The target is an archaeal serine--tRNA ligase.

Target sequence: MIEPSELPIKMVGVSQCFRREVGAHGLSDRGIWRVHQFTKVEQIVICHPDDSWSHHEELLDNAVSLWDSLGLHYRVVNICTGDMGTVAAKKYDLEAWLPGADAYKEVVSCSNCTDYQANRLRMRYRTKEGNEAVHTLNSTAIATSRALVAILEQNQLEDGRVSVPDALRPYMGGQKVLQPLGA

Starting nanobody, numbered sequentially along the chain: QVQLQESGGGLVQAGGSLRLSCAKSGRGSRNYNMGWFRQAPGKEREFVAAIDWIGGDTNYADSVKGRFTILRDKGMNTAYLQMNSLEPEDTAVYYCAASRFYQIEEDTVKFWGQGTQVTVSS

The predicted pose of the binder on its target:
């Protein structure tokens, strides 16, 4: 049971993920994509129902700001469905442009789940009329594997070097480009 | 801050053609999808056309399909609206719009141009 004064509860989840190495087709045309480990950062909000739609926009803004700081090409897609469960939920996706795939690929999912998850988890807050379900929201901030793919594909120079996003340079000793490895 | 500069409006006879231009400038402008809206006297501003800036997909209001074409020149960072077979009901102030959303609607537009008048005489 949650007191109204404790809302909103905002959390960031950071998890380490593992990807199996594929030795046979990890050769030259896929070189630096053989990273075995990546980090996923997620945003979570638990809030009063009246506030959930403004939190949804804030979560989107956080994700957009992060992707803008990397200088990457993406679009926002508003996803609305007509069935009862999905009518209760609103979702934005960010999709990054991947030149190698000649397509957009999803990189962020930003959802207002309203009381659907709260009812299943029995998450409620106290009111004068009794206990009511909270609203919950979740959004990807970034997954490092997807962000790396986007950086390498979008920032590739004609000579095969990759331009390092300005925001990352302080963490890379000021390095402005990634060089291809020698023979 | 993205800035939008429209041009190309004017007076044209019914059945004629006109091309509007909208140059976008400013930091971060390359990520913005572009669209055109219009507002006739006494009416609400309505959607006309949109283009996904990177992917190239286009979308049109039913009233202009087959007559209007939205185009982009990524090198010039400029969007165009080619308007053919103009009718008097196309008379309006035309606004350039920029949005990060694939679905460009009044409430997803972040930057607007100042508007350019198009007048179609019978």

All structures and binding changes described here are computational predictions, not experimental observations.

## Trial 1: G55A

Binder Gly55, in CDR2, only grazes target Trp97 and Tyr104. G55A appears to have no effect on predicted binding. The added methyl group rests against Trp97 without evident benefit, and the starting design remains the parent.

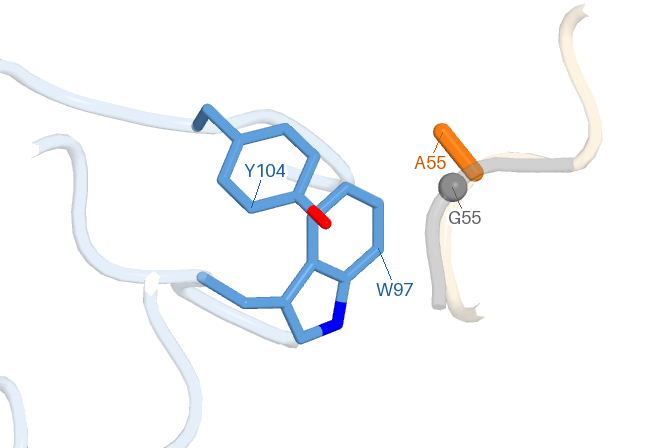
G55A beside target Trp97 and Tyr104, with the old residue in gray, the new one in orange and target residues in blue. Dashes in these pictures mark polar contacts in a single prediction; the text counts only contacts that most of the models share.

## Trial 2: G55F

G55F replaces the same glycine near target Trp97 and Tyr104. Introducing it is predicted to lower binding sharply. No reliable complex emerges, probably because a space that accepts a methyl group cannot hold a phenyl ring.

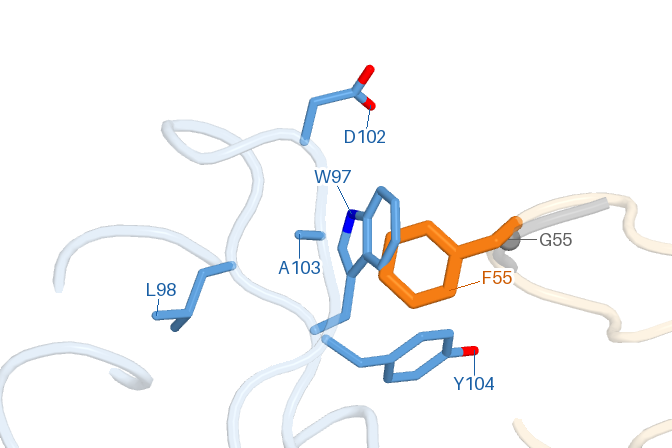
G55F laid onto the parent's pose, with target Trp97, Leu98 and Tyr104.

## Trial 3: R100Q

In CDR3, binder Arg100 touches target Val64, forms a salt bridge with Asp68, hydrogen-bonds to Tyr74 and pairs backbones with Val76. Incorporating R100Q is not expected to alter affinity. Glutamine keeps only the two hydrogen bonds, but binder Phe101 gains contact with target Leu60, which may offset the losses. The edit is not kept.

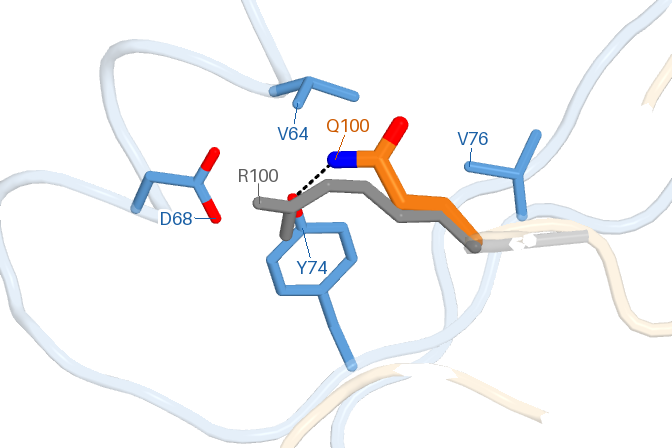
R100Q with target Val64, Asp68, Tyr74 and Val76.

## Trial 4: Y102E

Binder Tyr102, in CDR3, lies against target Arg75 and shares a backbone hydrogen bond with Val76. With Y102E, modelled association is on par with the parent, which stays. Glutamate keeps both contacts, reaches target Val77 and forms a salt bridge with Arg75. Binder Gln103 loses its hold on target Asn78, possibly cancelling the gain.

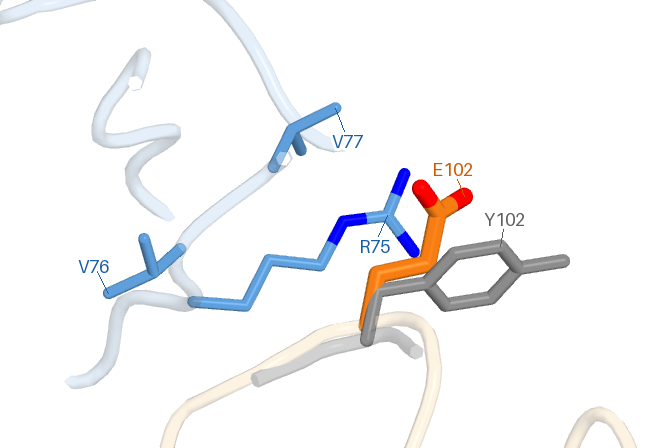
Y102E with target Arg75, Val76 and Val77.

## Trial 5: N31Y/D52V/I54F

Binder Asn31, in CDR1, hydrogen-bonds to the backbone of target Leu72. In CDR2, Asp52 forms a salt bridge with target Arg75 and a hydrogen bond with Tyr104, while binder Ile54 contacts target His73 and Trp97. N31Y/D52V/I54F appears to impair predicted binding severely. The binder cannot be placed with confidence. Loss of the aspartate's polar bonds is a plausible cause, as is crowding by the new rings.

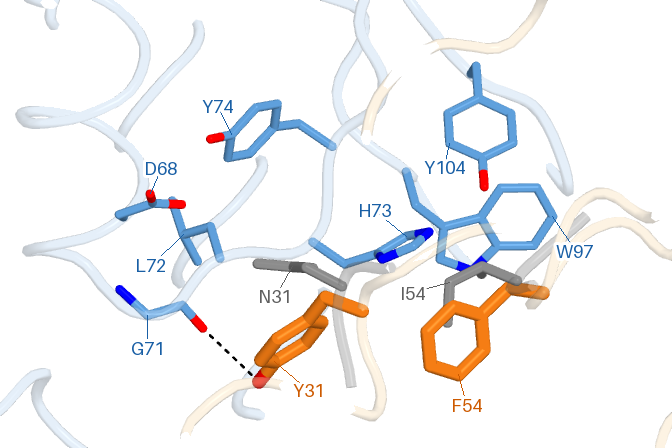
N31Y and I54F with target Leu72, His73, Trp97 and Tyr104.

## Trial 6: N31L/F101L/Y102D

Binder Phe101, in CDR3, sits against target Val76, Asn78 and Tyr92; binder Asn31 bonds to target Leu72, and binder Tyr102 lies on target Arg75. Introducing N31L/F101L/Y102D is predicted to lower binding greatly. No dependable pose results. Removing neighbouring aromatic rings may undermine CDR3 packing, although no edit is isolated.

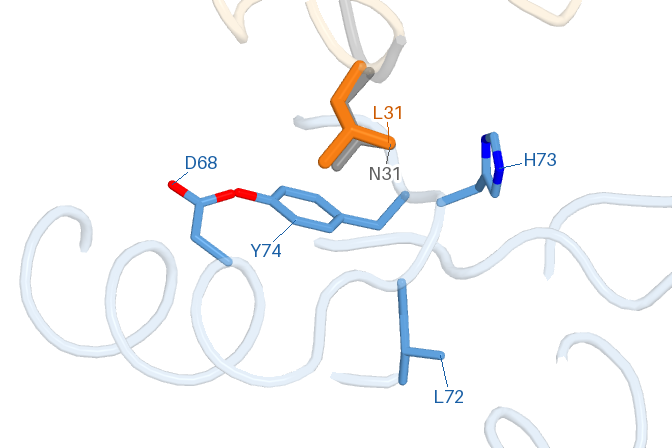
N31L with target Asp68, Leu72, His73 and Tyr74.

## Trial 7: R30S/I54V/R100N

Binder Arg30, in CDR1, contacts target His73 and bonds to the Gly71 backbone. Binder Ile54 touches target His73 and Trp97, and binder Arg100 pairs with target Asp68. Incorporating R30S/I54V/R100N leaves computed affinity about the same, and the parent stands. Valine preserves the packing, but Ser30 merely brushes His73, Asn100 keeps only its backbone bond, and binder Asn31 releases target Leu72. The lost polar contacts therefore seem dispensable here.

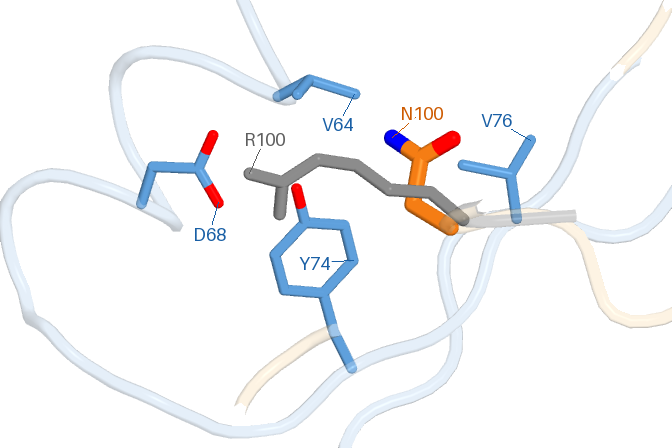
R100N with target Val64, Asp68, Tyr74 and Val76.

## Trial 8: R30S/N33E/Y102M

Binder Arg30 meets target Gly71 and His73, while target Arg75 is touched lightly by CDR1 Asn33 and more fully by binder Tyr102. For the binder carrying R30S/N33E/Y102M, modelled association is strongly disfavored relative to the parent. No trustworthy contacts are available to explain this. Ser30 is tolerated in trial 7, so suspicion falls on the other two edits.

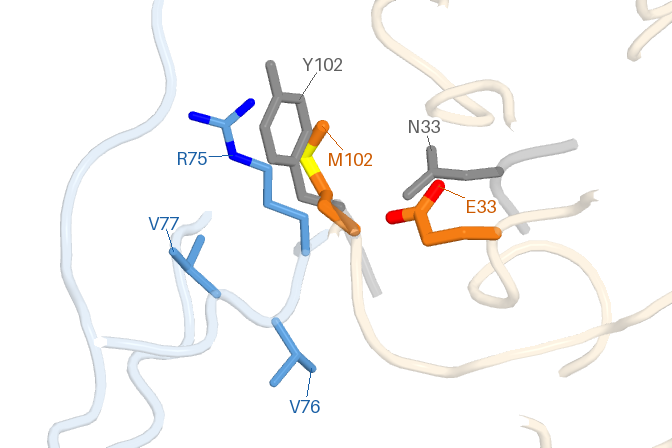
Y102M and N33E with target Arg75, Val76 and Val77.

## Trial 9: N31Y/F101R/Y102N

Binder Asn31 bonds to target Leu72, and binder Phe101 and Tyr102 cover target Arg75, Val76, Asn78 and Tyr92. N31Y/F101R/Y102N appears to impair computed binding greatly. The pose is uncertain, but a charged arginine is probably ill suited to the largely nonpolar site of Phe101.

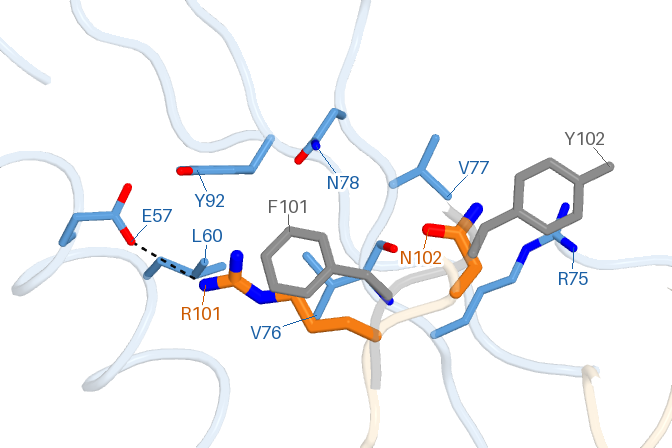
F101R and Y102N with target Arg75, Val76, Asn78 and Tyr92.

## Trial 10: G55P/R100N/F101L

Binder Gly55 borders target Trp97, while binder Arg100 and Phe101 engage target Asp68, Val76 and Tyr92, among others. Introducing G55P/R100N/F101L is expected to lower binding steeply. No convincing complex forms. Since Asn100 is tolerated in trial 7, likelier causes are proline distorting CDR2 or leucine underfilling the phenylalanine site.

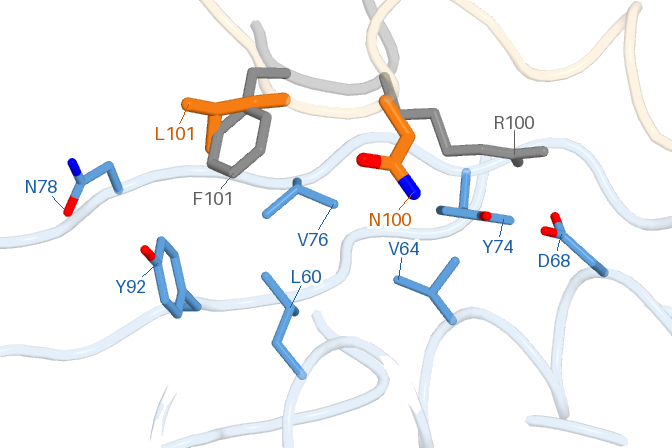
R100N and F101L with target Asp68, Tyr74, Val76 and Tyr92.

## Trial 11: R100K

Binder Arg100 contacts target Val64, Asp68, Tyr74 and Val76. Incorporating R100K is predicted to boost affinity, and this variant becomes the parent. Lysine retains the Asp68 salt bridge and Val76 backbone bond, leaves Val64, and lies against Tyr74 instead of hydrogen-bonding to it. Binder Phe101 gains target Leu60, while binder Asn31 loses target Leu72. The slimmer cation may fit better while keeping the charge that glutamine lacks.

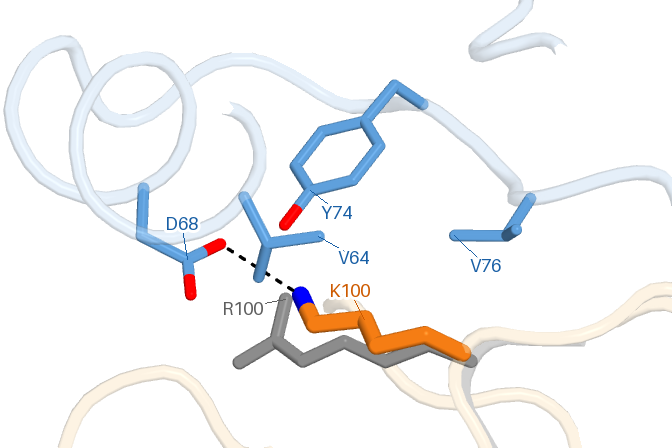
R100K with target Val64, Asp68, Tyr74 and Val76.

## Trial 12: R30Y/N31L/I54V

In this parent, target His73 is grazed by binder Arg30 and hydrogen-bonded by binder Asn31; binder Ile54 contacts it and target Trp97. With R30Y/N31L/I54V, modelled association is favored over the parent, and all three edits carry forward. Tyr30 and Leu31 both pack against His73, Leu31 also meets target Gly71, and Val54 adds target Tyr104. Broader nonpolar contact probably helps, even though binder Phe101 loses target Leu60.

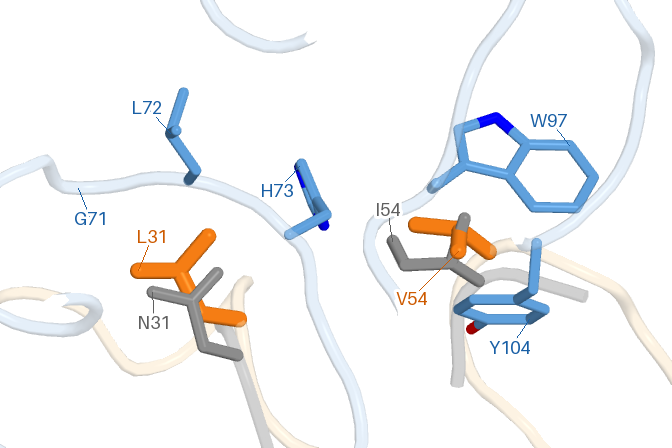
I54V and N31L with target Gly71, His73, Trp97 and Tyr104.

## Trial 13: Y102R

Binder Tyr102 rests on target Arg75 and pairs backbones with Val76. Y102R appears to impair predicted binding severely. Arginine keeps these contacts and adds target Val77, but brings its positive charge close to Arg75, and binder Gln103 stops packing against target Asn78. Uncompensated repulsion is a likely reason.

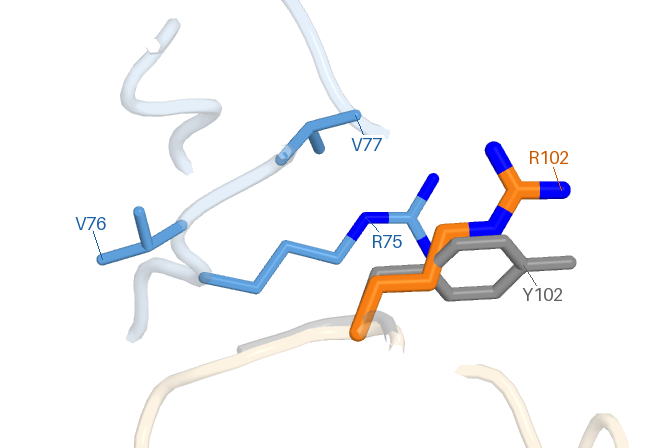
Y102R with target Arg75, Val76 and Val77.

## Trial 14: V54L/K100S/F101P

Binder Val54 touches target His73, Trp97 and Tyr104, while binder Lys100 and Phe101 hold target Asp68, Tyr74, Val76 and Tyr92. Introducing V54L/K100S/F101P is predicted to lower binding drastically. No reliable pose is found. The edits remove a charge and a ring, and proline may also disturb the adjacent backbone pairing.

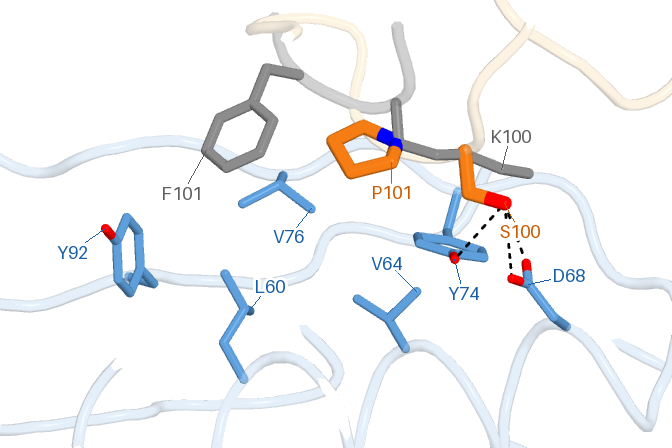
K100S and F101P with target Asp68, Tyr74, Val76 and Tyr92.

## Trial 15: Y30H/Y102R/Q103E

Binder Tyr30, Tyr102 and Gln103 lie against target His73, Arg75 and Asn78, respectively, with Gln103 also bonding to the Asn78 backbone. Incorporating Y30H/Y102R/Q103E is expected to boost affinity, and the variant becomes the parent. His30 and Glu103 make only marginal contact, and Arg102 still sits near Arg75, so the contacts do not explain the gain. Glu103 may offset the added positive charge, but its role is not separated from that of His30.

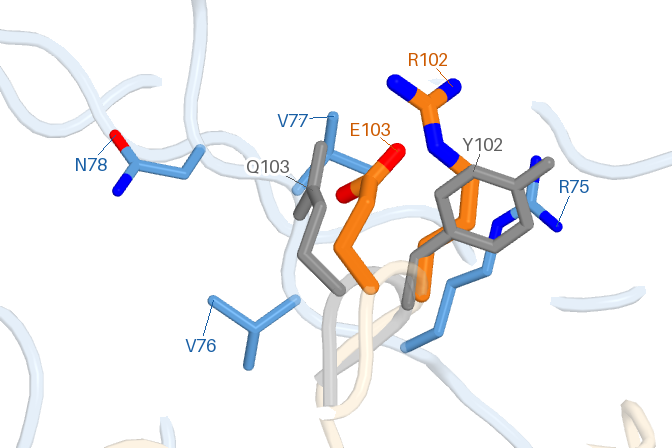
Y102R and Q103E with target Arg75, Val76, Val77 and Asn78.

## Trial 16: H30Q/D52M/K100Y

Binder His30 skims target His73, while binder Asp52 and Lys100 form salt bridges with target Arg75 and Asp68, respectively. With H30Q/D52M/K100Y, computed association is heavily disfavored relative to the parent. The binder has no well-defined placement, plausibly because neither salt bridge can form.

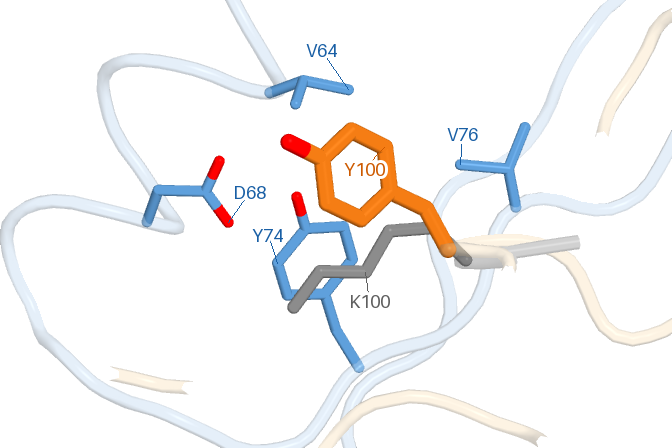
K100Y laid onto the parent's pose, with target Val64, Asp68, Tyr74 and Val76.

## Trial 17: L31N/V54P/R102Y

Binder Leu31 and Val54 cover target Gly71, His73 and Trp97, and binder Arg102 runs along target Arg75 to Val77. L31N/V54P/R102Y appears to impair modelled binding greatly. No credible pose remains. Two edits restore starting residues, which points to proline straining CDR2, although the reversions may also cost something in this background.

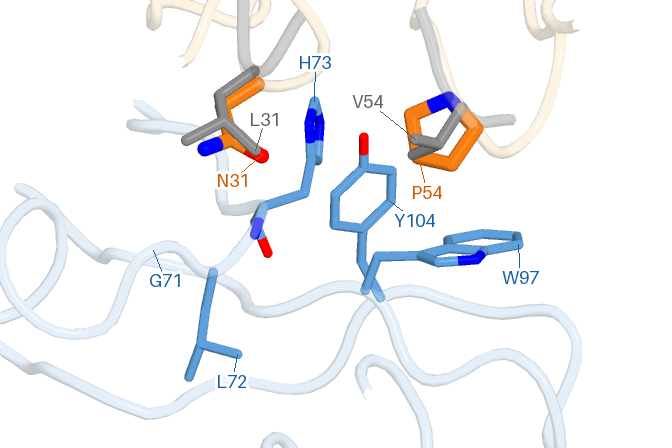
L31N and V54P with target Gly71, His73, Trp97 and Tyr104.

## Final design and target preferences

The best design comes from trial 15. It carries R30H/N31L/I54V/R100K/Y102R/Q103E, has a confidently modelled interface and is predicted to bind far better than the starting nanobody.

Final sequence: QVQLQESGGGLVQAGGSLRLSCAKSGRGSHLYNMGWFRQAPGKEREFVAAIDWVGGDTNYADSVKGRFTILRDKGMNTAYLQMNSLEPEDTAVYYCAASKFREIEEDTVKFWGQGTQVTVSS

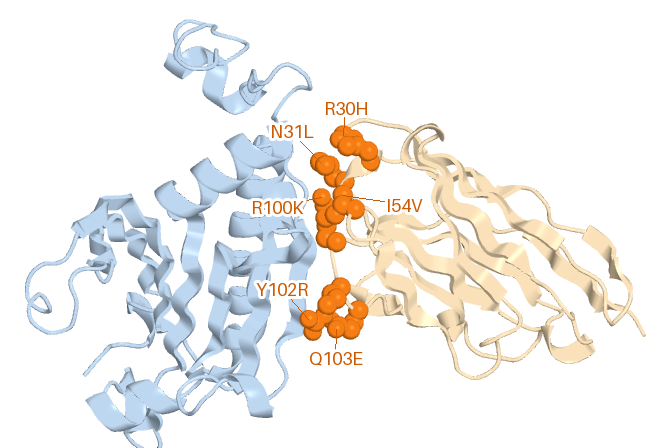
The final complex, with the target in pale blue, the binder in pale orange and side chains that differ from the start as orange spheres.

The predictions favor a CDR3 whose positions 100 and 102 pair backbones with Val76 on a target strand. Lysine does best at 100, beside target Asp68 and Tyr74, although neutral amides are tolerated. Binder Phe101 against target Val76 and Tyr92, and binder Asp52 against target Arg75 and Tyr104, seem worth preserving: every variant replacing either fares far worse, though always alongside other edits.

Around target His73 and Trp97, the predictions favor modest nonpolar side chains, such as binder Leu31 and Val54, with glycine or alanine at 55. Binder position 102 accepts tyrosine or glutamate, whereas arginine is favored only in company with His30 and Glu103. The results argue against a bulky residue at 55, uncompensated positive charge near target Arg75 and, more tentatively, proline at binder positions 54, 55 or 101.